# Reading an antibody interface, mutant by mutant

The target is a DUF6894 domain-containing protein from Mesorhizobium: MPVFFFDIQDGKTRSPDTEGTEYLGIAEAQADAIRMLVAIAQDEWHDGVKSALAVQVYDDKHRPVVAAKIDCAVTVYDGPLRAN

The starting antibody Fv, numbered sequentially along each chain, is: VH: QVQLVESGGGVVRPGRSLRLSCAASGFTISNYDMNWVRQAPGKGLEWVAYISGLFGFIYYRDSVKGRFTISRDDSKNTLYLQMNSLRTEDTAVYYCARDPLKRPGIRVDEDDGEVWGLGTTVTVSS VL: DIVMTQSPLSLSVTPGEPASISCRSSQSLEEKIDFIDLDWYLQKPGHSPQLLIYLVSNRASGVPDRFSGSGSGTEYTLKISRVEAEDVGVYYCMQSDPNTATFGQGTKLEIK

Folding the sequences together gives this model.
Amino acid sequence: MPVFFFDIQDGKTRSPDTEGTEYLGIAEAQADAIRMLVAIAQDEWHDGVKSALAVQVYDDKHRPVVAAKIDCAVTVYDGPLRAN
Amino acid sequence: QVQLVESGGGVVRPGRSLRLSCAASGFTISNYDMNWVRQAPGKGLEWVAYISGLFGFIYYRDSVKGRFTISRDDSKNTLYLQMNSLRTEDTAVYYCARDPLKRPGIRVDEDDGEVWGLGTTVTVSS
Amino acid sequence: DIVMTQSPLSLSVTPGEPASISCRSSQSLEEKIDFIDLDWYLQKPGHSPQLLIYLVSNRASGVPDRFSGSGSGTEYTLKISRVEAEDVGVYYCMQSDPNTATFGQGTKLEIK
Repeated sequence: MPVFFFDIQDGKTRSPDTEGTEYLGIAEAQADAIRMLVAIAQDEWHDGVKSALAVQVYDDKHRPVVAAKIDCAVTVYDGPLRAN
Repeated sequence: QVQLVESGGGVVRPGRSLRLSCAASGFTISNYDMNWVRQAPGKGLEWVAYISGLFGFIYYRDSVKGRFTISRDDSKNTLYLQMNSLRTEDTAVYYCARDPLKRPGIRVDEDDGEVWGLGTTVTVSS
Repeated sequence: DIVMTQSPLSLSVTPGEPASISCRSSQSLEEKIDFIDLDWYLQKPGHSPQLLIYLVSNRASGVPDRFSGSGSGTEYTLKISRVEAEDVGVYYCMQSDPNTATFGQGTKLEIK
């Protein structure tokens, strides 16, 4: 089964995967990349939205094959939209 | 050959604006994380701004937020720093820098390494 | 706001002798983010900076193996096993958070 590597970006910082993981194919690696982003956001954004999160997926020839990001935007209203 | 060339520096009075340009050659700027770093005369290095590669995530040092804007024109392969409401403490040499591309499973090779320009000088004085 | 404090701020070394530069952070870099994004730069006189070490201990491309980095928590060290004349300049550590980056104040290395 093909091996894929993940480089997780948290804001300006990167955390490249050194081990790699076997998948049936690129679609399965992509699905797992998305699950990783959601899990990191759940763990790190518990106090509100923090830095942007992204992942790049590399194949066994170290070429980028998928890129994904997760965004969350917050607007805080402190004026007439709230009556207190 | 991989190269970064800054331009647009000059002497201006406080409160004025300047736009710095950083022309990249030998690589595609949107594939790399890019920074502006400055150095006041006789002082150390100070990070100013960052833009990530593909997705364009942007971060600034607190002292320039709201005054400076980093941007990238991929069709011109050029990074910009728009500097508004300039202050005397913004006086520095401004460097454009490409972060290394840290590919998983291998060491950073020479083609993916860091790159710095020679800098462009900004002087803000009255 | 992490403050990076370098020590010493200046050193003078006989060629062939070792040198050691430390960098201390105001709070643990491990507790701030999941990994330690701590780099070392050299700025030679009249030149732009160049990366020596990234992620605490990894040498950048073209950097001789006489340079090594180590550390954890709040204490980080750059070592030069045998100083050469071309090593003259100012050394900076830099930490990166997801949102900010901070350089140390620099350590000037000179040859005796």

Every structure and outcome here is a computed prediction, not a measurement.

## VH D to Q at position 33; VL D to N at position 37

Will the target be bound less tightly after both acids become amides? Yes, far less tightly, the prediction says. VH D33 forms a salt bridge with target R14, and VL D37 rests against target T13. The mutant cannot be placed reliably, but losing the charge opposite R14 plausibly contributes.

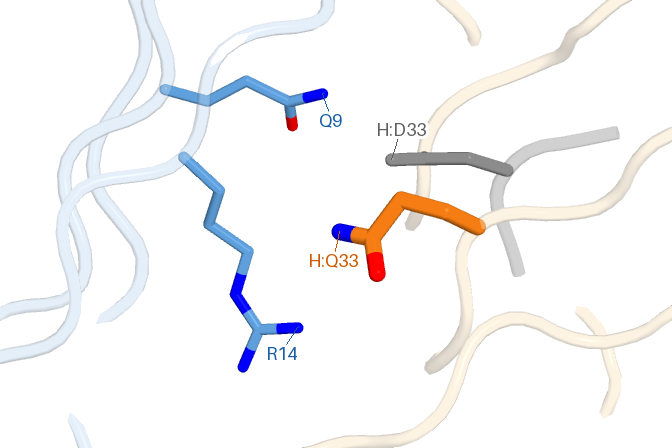
VH D to Q at position 33 near target Q9 and R14, with the old side chain gray, the new orange and the target blue. These views use one predicted model apiece and draw its polar contacts as dashes; the text follows the consensus of the predictions, so the two can differ.

## VH F to Y at positions 55 and 57

Do two added hydroxyls enhance binding? No, predicted binding is diminished. VH F55 lies on target A54, A67, A68 and K69, and VH F57 on target Q9, A52, A54 and K69. The mutant's pose is uncertain; perhaps hydroxyls suit this alanine-rich patch poorly.

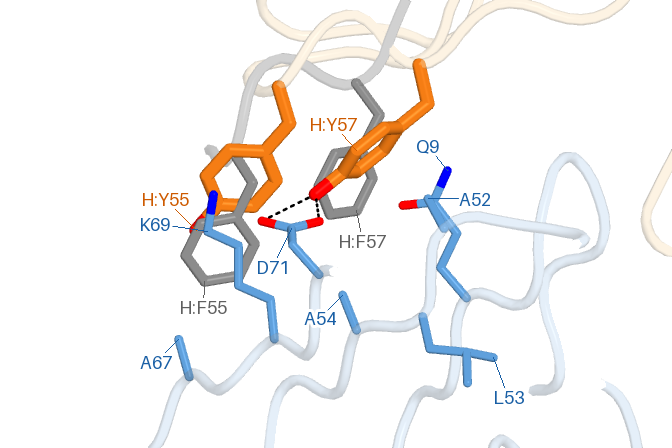
VH F to Y at positions 55 and 57, near target A54, A67 and K69.

## VH G to K at position 105; VL N to Q at position 99, T to S at position 100

Should we worry about these mutations? No, predicted binding is about the same. VL Q99 settles against target S51, and VL S100 keeps a backbone hydrogen bond to target K12. VL K32 gains a salt bridge with target D43, while VH F57 and P104 lose some packing.

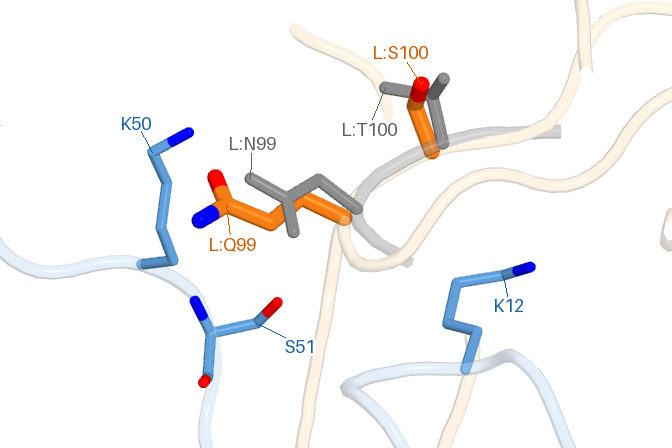
VL N to Q at position 99 and T to S at position 100, near target K12 and S51.

## VL F to S at position 35, D to E at position 97

Is this mutant a downgrade? No, it is predicted to be a lateral move. VL S35 gives up the ring's contacts with target R14 and S15, while VL E97 still bonds to target K12 through its own backbone. New packing by VH L54 on target Q56 and A67 may compensate.

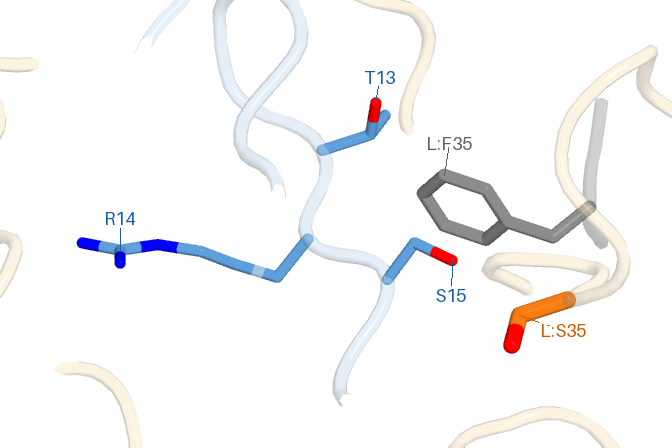
VL F to S at position 35, near target R14 and S15.

## VH Y to D at position 50, F to A at position 57; VL D to E at position 97

What do these mutations do to affinity? They are predicted to lower it sharply, and no dependable pose emerges. VH Y50 hydrogen-bonds to target Q9 and leans on target K12, while VH F57 covers the alanine patch. Since VL E97 is tolerated in the previous mutant, suspicion falls on the missing rings.

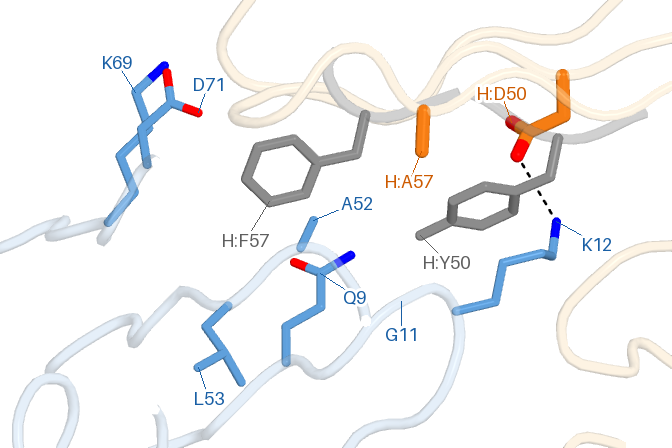
VH Y to D at position 50 and F to A at position 57, near target Q9, K12 and A52.

## VH Y to A at position 50, F to M at position 57

Is this version a better binder? No, it is predicted to be poorer, and its placement is unresolved. Alanine cannot reproduce the hydrogen bond to target Q9, and flexible methionine may be an imperfect substitute for a flat ring.

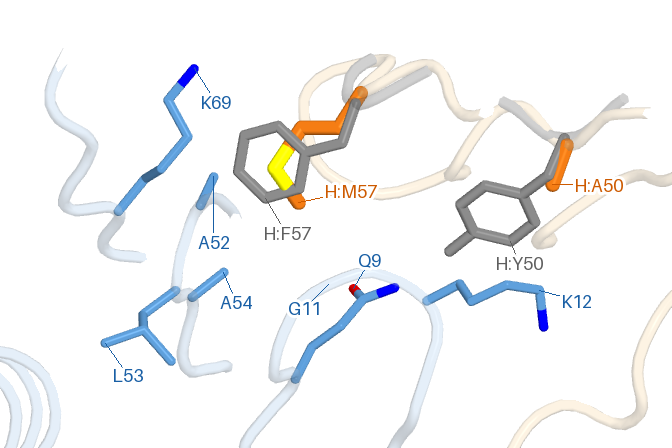
VH Y to A at position 50 and F to M at position 57, near target Q9, K12 and A54.

## VL D to G at position 34, D to E at position 37, S to G at position 96

Will these mutations loosen the hold on the target? Yes, predicted binding weakens, so the start remains the best design so far. VL D34 sits near like-charged target E44, VL D37 meets target T13, and VL S96 grazes target K12 and T13. Any relief of repulsion seems outweighed, but without a reliable pose the cause stays open.

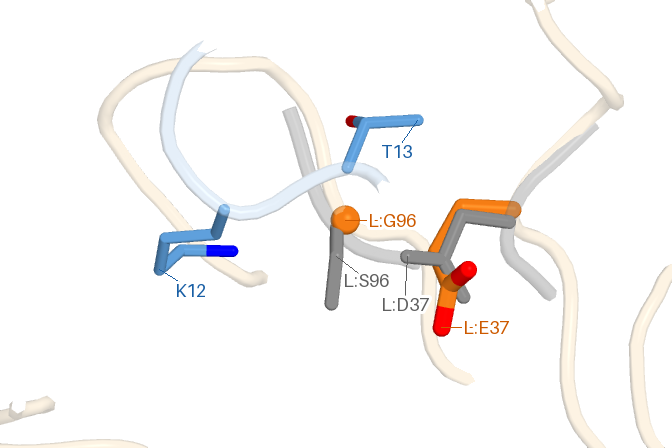
VL D to E at position 37 and S to G at position 96, near target K12 and T13.

## VL I to Y at position 33, D to Q at position 37, A to S at position 101

Is binding enhanced in this mutant? Yes, greatly, by prediction, and we carry it forward. Where VL I33 only brushes target T13, VL Y33 spreads over target I8, D10, S15 and I40 and hydrogen-bonds to D10. VL Q37 adds a hydrogen bond to target R14's backbone, and VL S101 adds one to target K12.

VL K32 also gains salt bridges with target D10 and E44, although VL D97 and T100 lose their bonds to K12. The light chain appears better seated, but no single mutation can claim the credit.

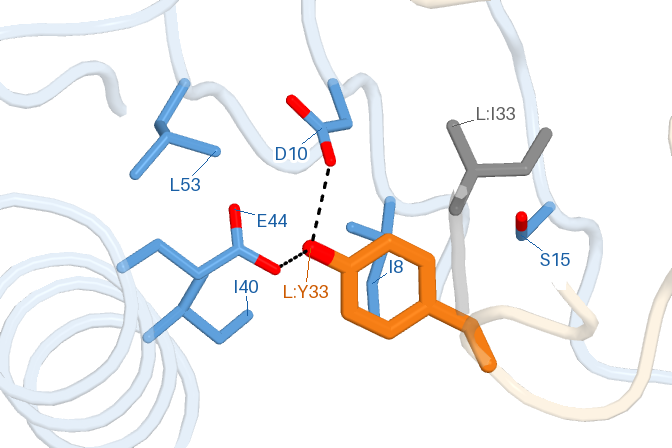
VL I to Y at position 33 near target I8, D10 and I40, with the old binder overlaid on the new pose.

## VH F to Y at position 57, Y to T at position 59; VL Y to L at position 33

Is there reason to fear these mutations? Yes, binding is predicted to worsen. VH T59 loses the tyrosine's packing on target G11 and K12 and its bond to target A52's backbone. VH Y57 leaves target Q9, A54 and K69, and VL L33 loses target D10. Any of these losses could matter.

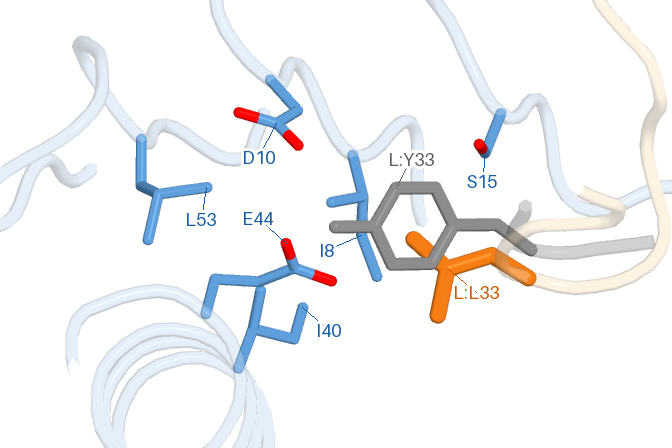
VL Y to L at position 33, near target I8, D10 and I40.

## VL Y to P at position 33, Q to F at position 37, P to L at position 98

Should we count this mutant as a downgrade? Yes, a large predicted one. VL P33 makes no lasting contact, and VL F37 cannot supply the amide's bond to target R14's backbone. VL L98 keeps proline's contacts and adds target S51, so the first two mutations look likelier causes.

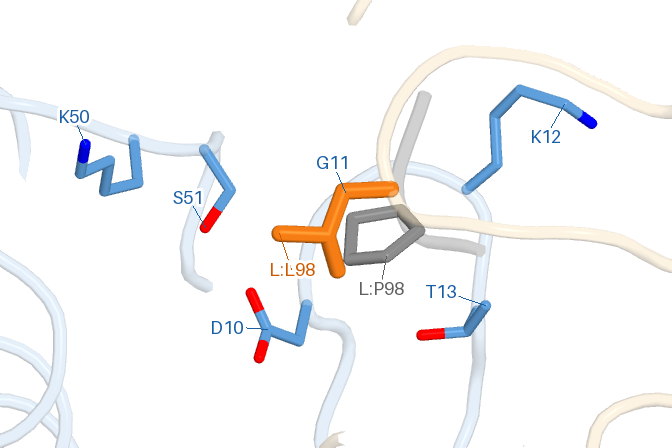
VL P to L at position 98, near target D10, K12 and S51.

## VL Q to T at position 37, P to S at position 98

What do two small hydroxyl side chains do to affinity? They lower it, in the model. VL T37 hardly reaches target T13 and loses the bond to target R14, presumably being too short. VL S98 keeps the backbone bond with target K12, but trades packing on target D10 for a hydrogen bond.

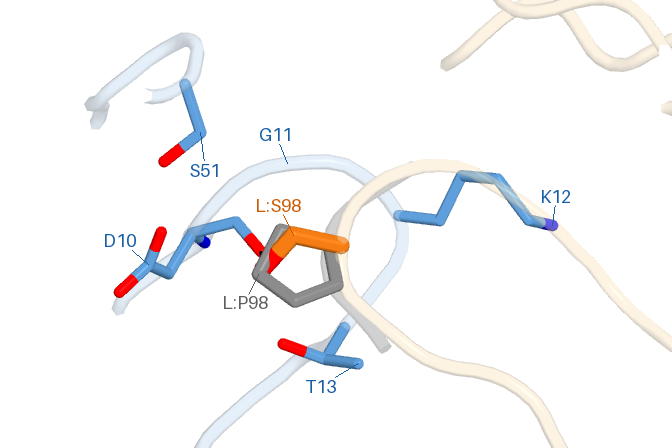
VL P to S at position 98, near target D10 and K12.

## VL Y to I at position 33, S to A at position 96, P to S at position 98

Does this mutant beat the best design so far? No, it is predicted to bind far more poorly. VL I33 loses target I40 and the hydrogen bond to target D10, and VL K32 parts from target E44. VL A96 remains peripheral. This time VL S98 loses the backbone bond with target K12; proline's rigidity may help hold that loop.

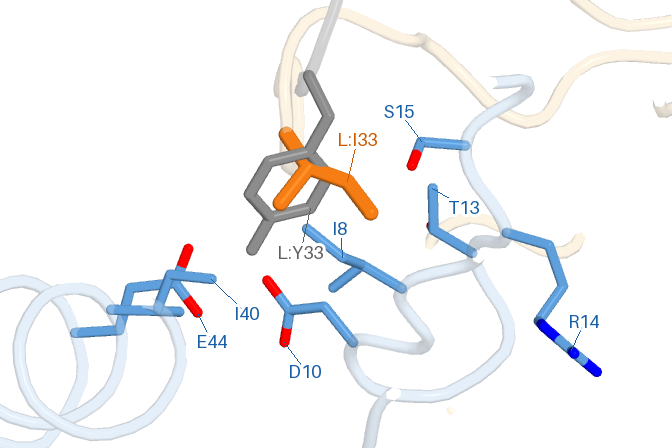
VL Y to I at position 33, near target I8, D10 and I40.

## VH S to N at position 52, L to T at position 54, I to G at position 106

Will the target be held less tightly now? No, more tightly, according to the prediction, and this becomes the best design so far. VH N52 turns a glancing contact with target Q9 into a hydrogen bond, VH T54 stays marginal, and VH G106 gives up target H62. The longer amide plausibly helps, though it is not tested alone. VL Y33 loses its hydrogen bond to target D10, suggesting that bond is dispensable.

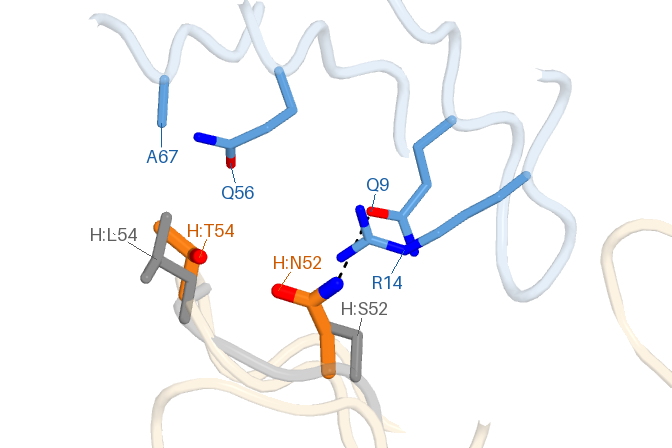
VH S to N at position 52 and L to T at position 54, near target Q9, Q56 and A67.

## VH D to M at position 33, Y to N at position 59; VL F to Y at position 35

Does this combination enhance binding? No, modelled binding is greatly diminished. Neutral VH M33 loses the salt bridge with target R14, VH N59 finds no steady partner, and VL Y35 keeps target P16 but loses S15. VH Y50 and N52 also lose their bonds to target Q9, so the disruption seems to spread.

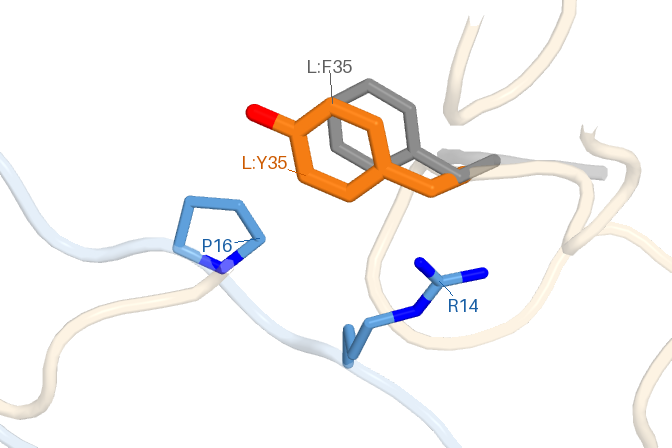
VL F to Y at position 35 near target R14 and P16, with the old binder overlaid on the new pose.

## VH D to E at position 99, G to I at position 106

What does this pair do to affinity? It raises predicted affinity, and we keep both mutations. Restored VH I106 again rests on target H62. VH L101 gains target Y58, and VH R103 bonds to target D17's backbone, although VL Y33 loses target I40. Neither acid at VH position 99 steadily contacts the target, so any effect there is probably indirect.

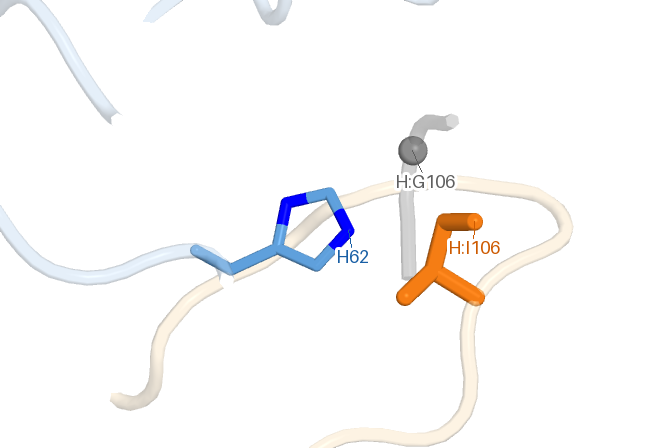
VH G to I at position 106 near target H62, with the old binder overlaid on the new pose.

## VH R to N at position 103; VL F to E at position 35

Is this the better binder? No, it is predicted to be much poorer. VH R103 forms a salt bridge with target D7 and hydrogen bonds to target H62 and D17's backbone. Short, neutral VH N103 merely touches target P16. VL E35 gains a backbone bond to target S15 but loses P16. The missing arginine is the likelier cause, though the mutations are not separated.

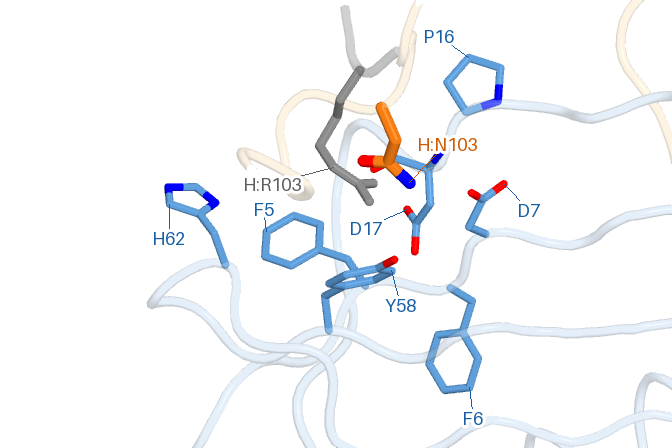
VH R to N at position 103, near target D7, D17 and H62.

## What does this target want from a binder?

The best design overall, predicted to bind far better than the start, is: VH: QVQLVESGGGVVRPGRSLRLSCAASGFTISNYDMNWVRQAPGKGLEWVAYINGTFGFIYYRDSVKGRFTISRDDSKNTLYLQMNSLRTEDTAVYYCAREPLKRPGIRVDEDDGEVWGLGTTVTVSS VL: DIVMTQSPLSLSVTPGEPASISCRSSQSLEEKYDFIQLDWYLQKPGHSPQLLIYLVSNRASGVPDRFSGSGSGTEYTLKISRVEAEDVGVYYCMQSDPNTSTFGQGTKLEIK

Its new residues are VH N52, T54 and E99, and VL Y33, Q37 and S101.

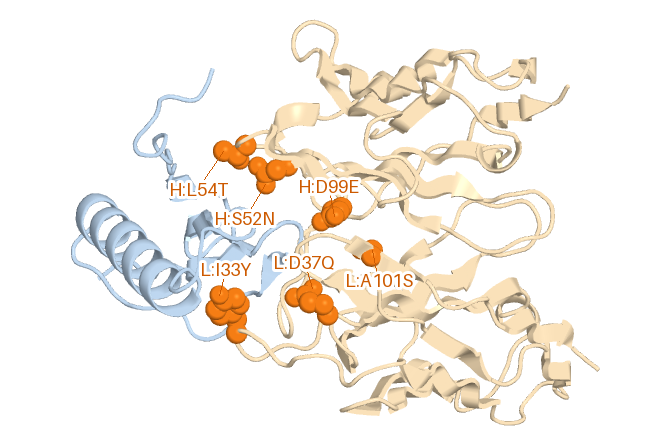
The final complex, with the target pale blue, the binder pale orange and side chains that differ from the start as orange spheres.

The predictions favor complementary charges: VH D33 opposite target R14, VH R103 opposite target D7, and VL K32 opposite target D10 and E44. They also favor hydrogen-bonding partners along the target's Q9 to S15 stretch, supplied by VH Y50 and N52, VL Q37 and S101, and the backbone of VL P98.

Around these, they favor phenylalanines at VH 55 and 57 on the alanine patch, tyrosines at VH 59 and VL 33 for broad packing, and hydrophobic VH L101 and I106 against target Y58 and H62.

They disfavor combinations that neutralize VH D33 or R103, replace those aromatic residues, or remove the long amide at VL 37. Because every mutant changes several residues, each preference remains an inference.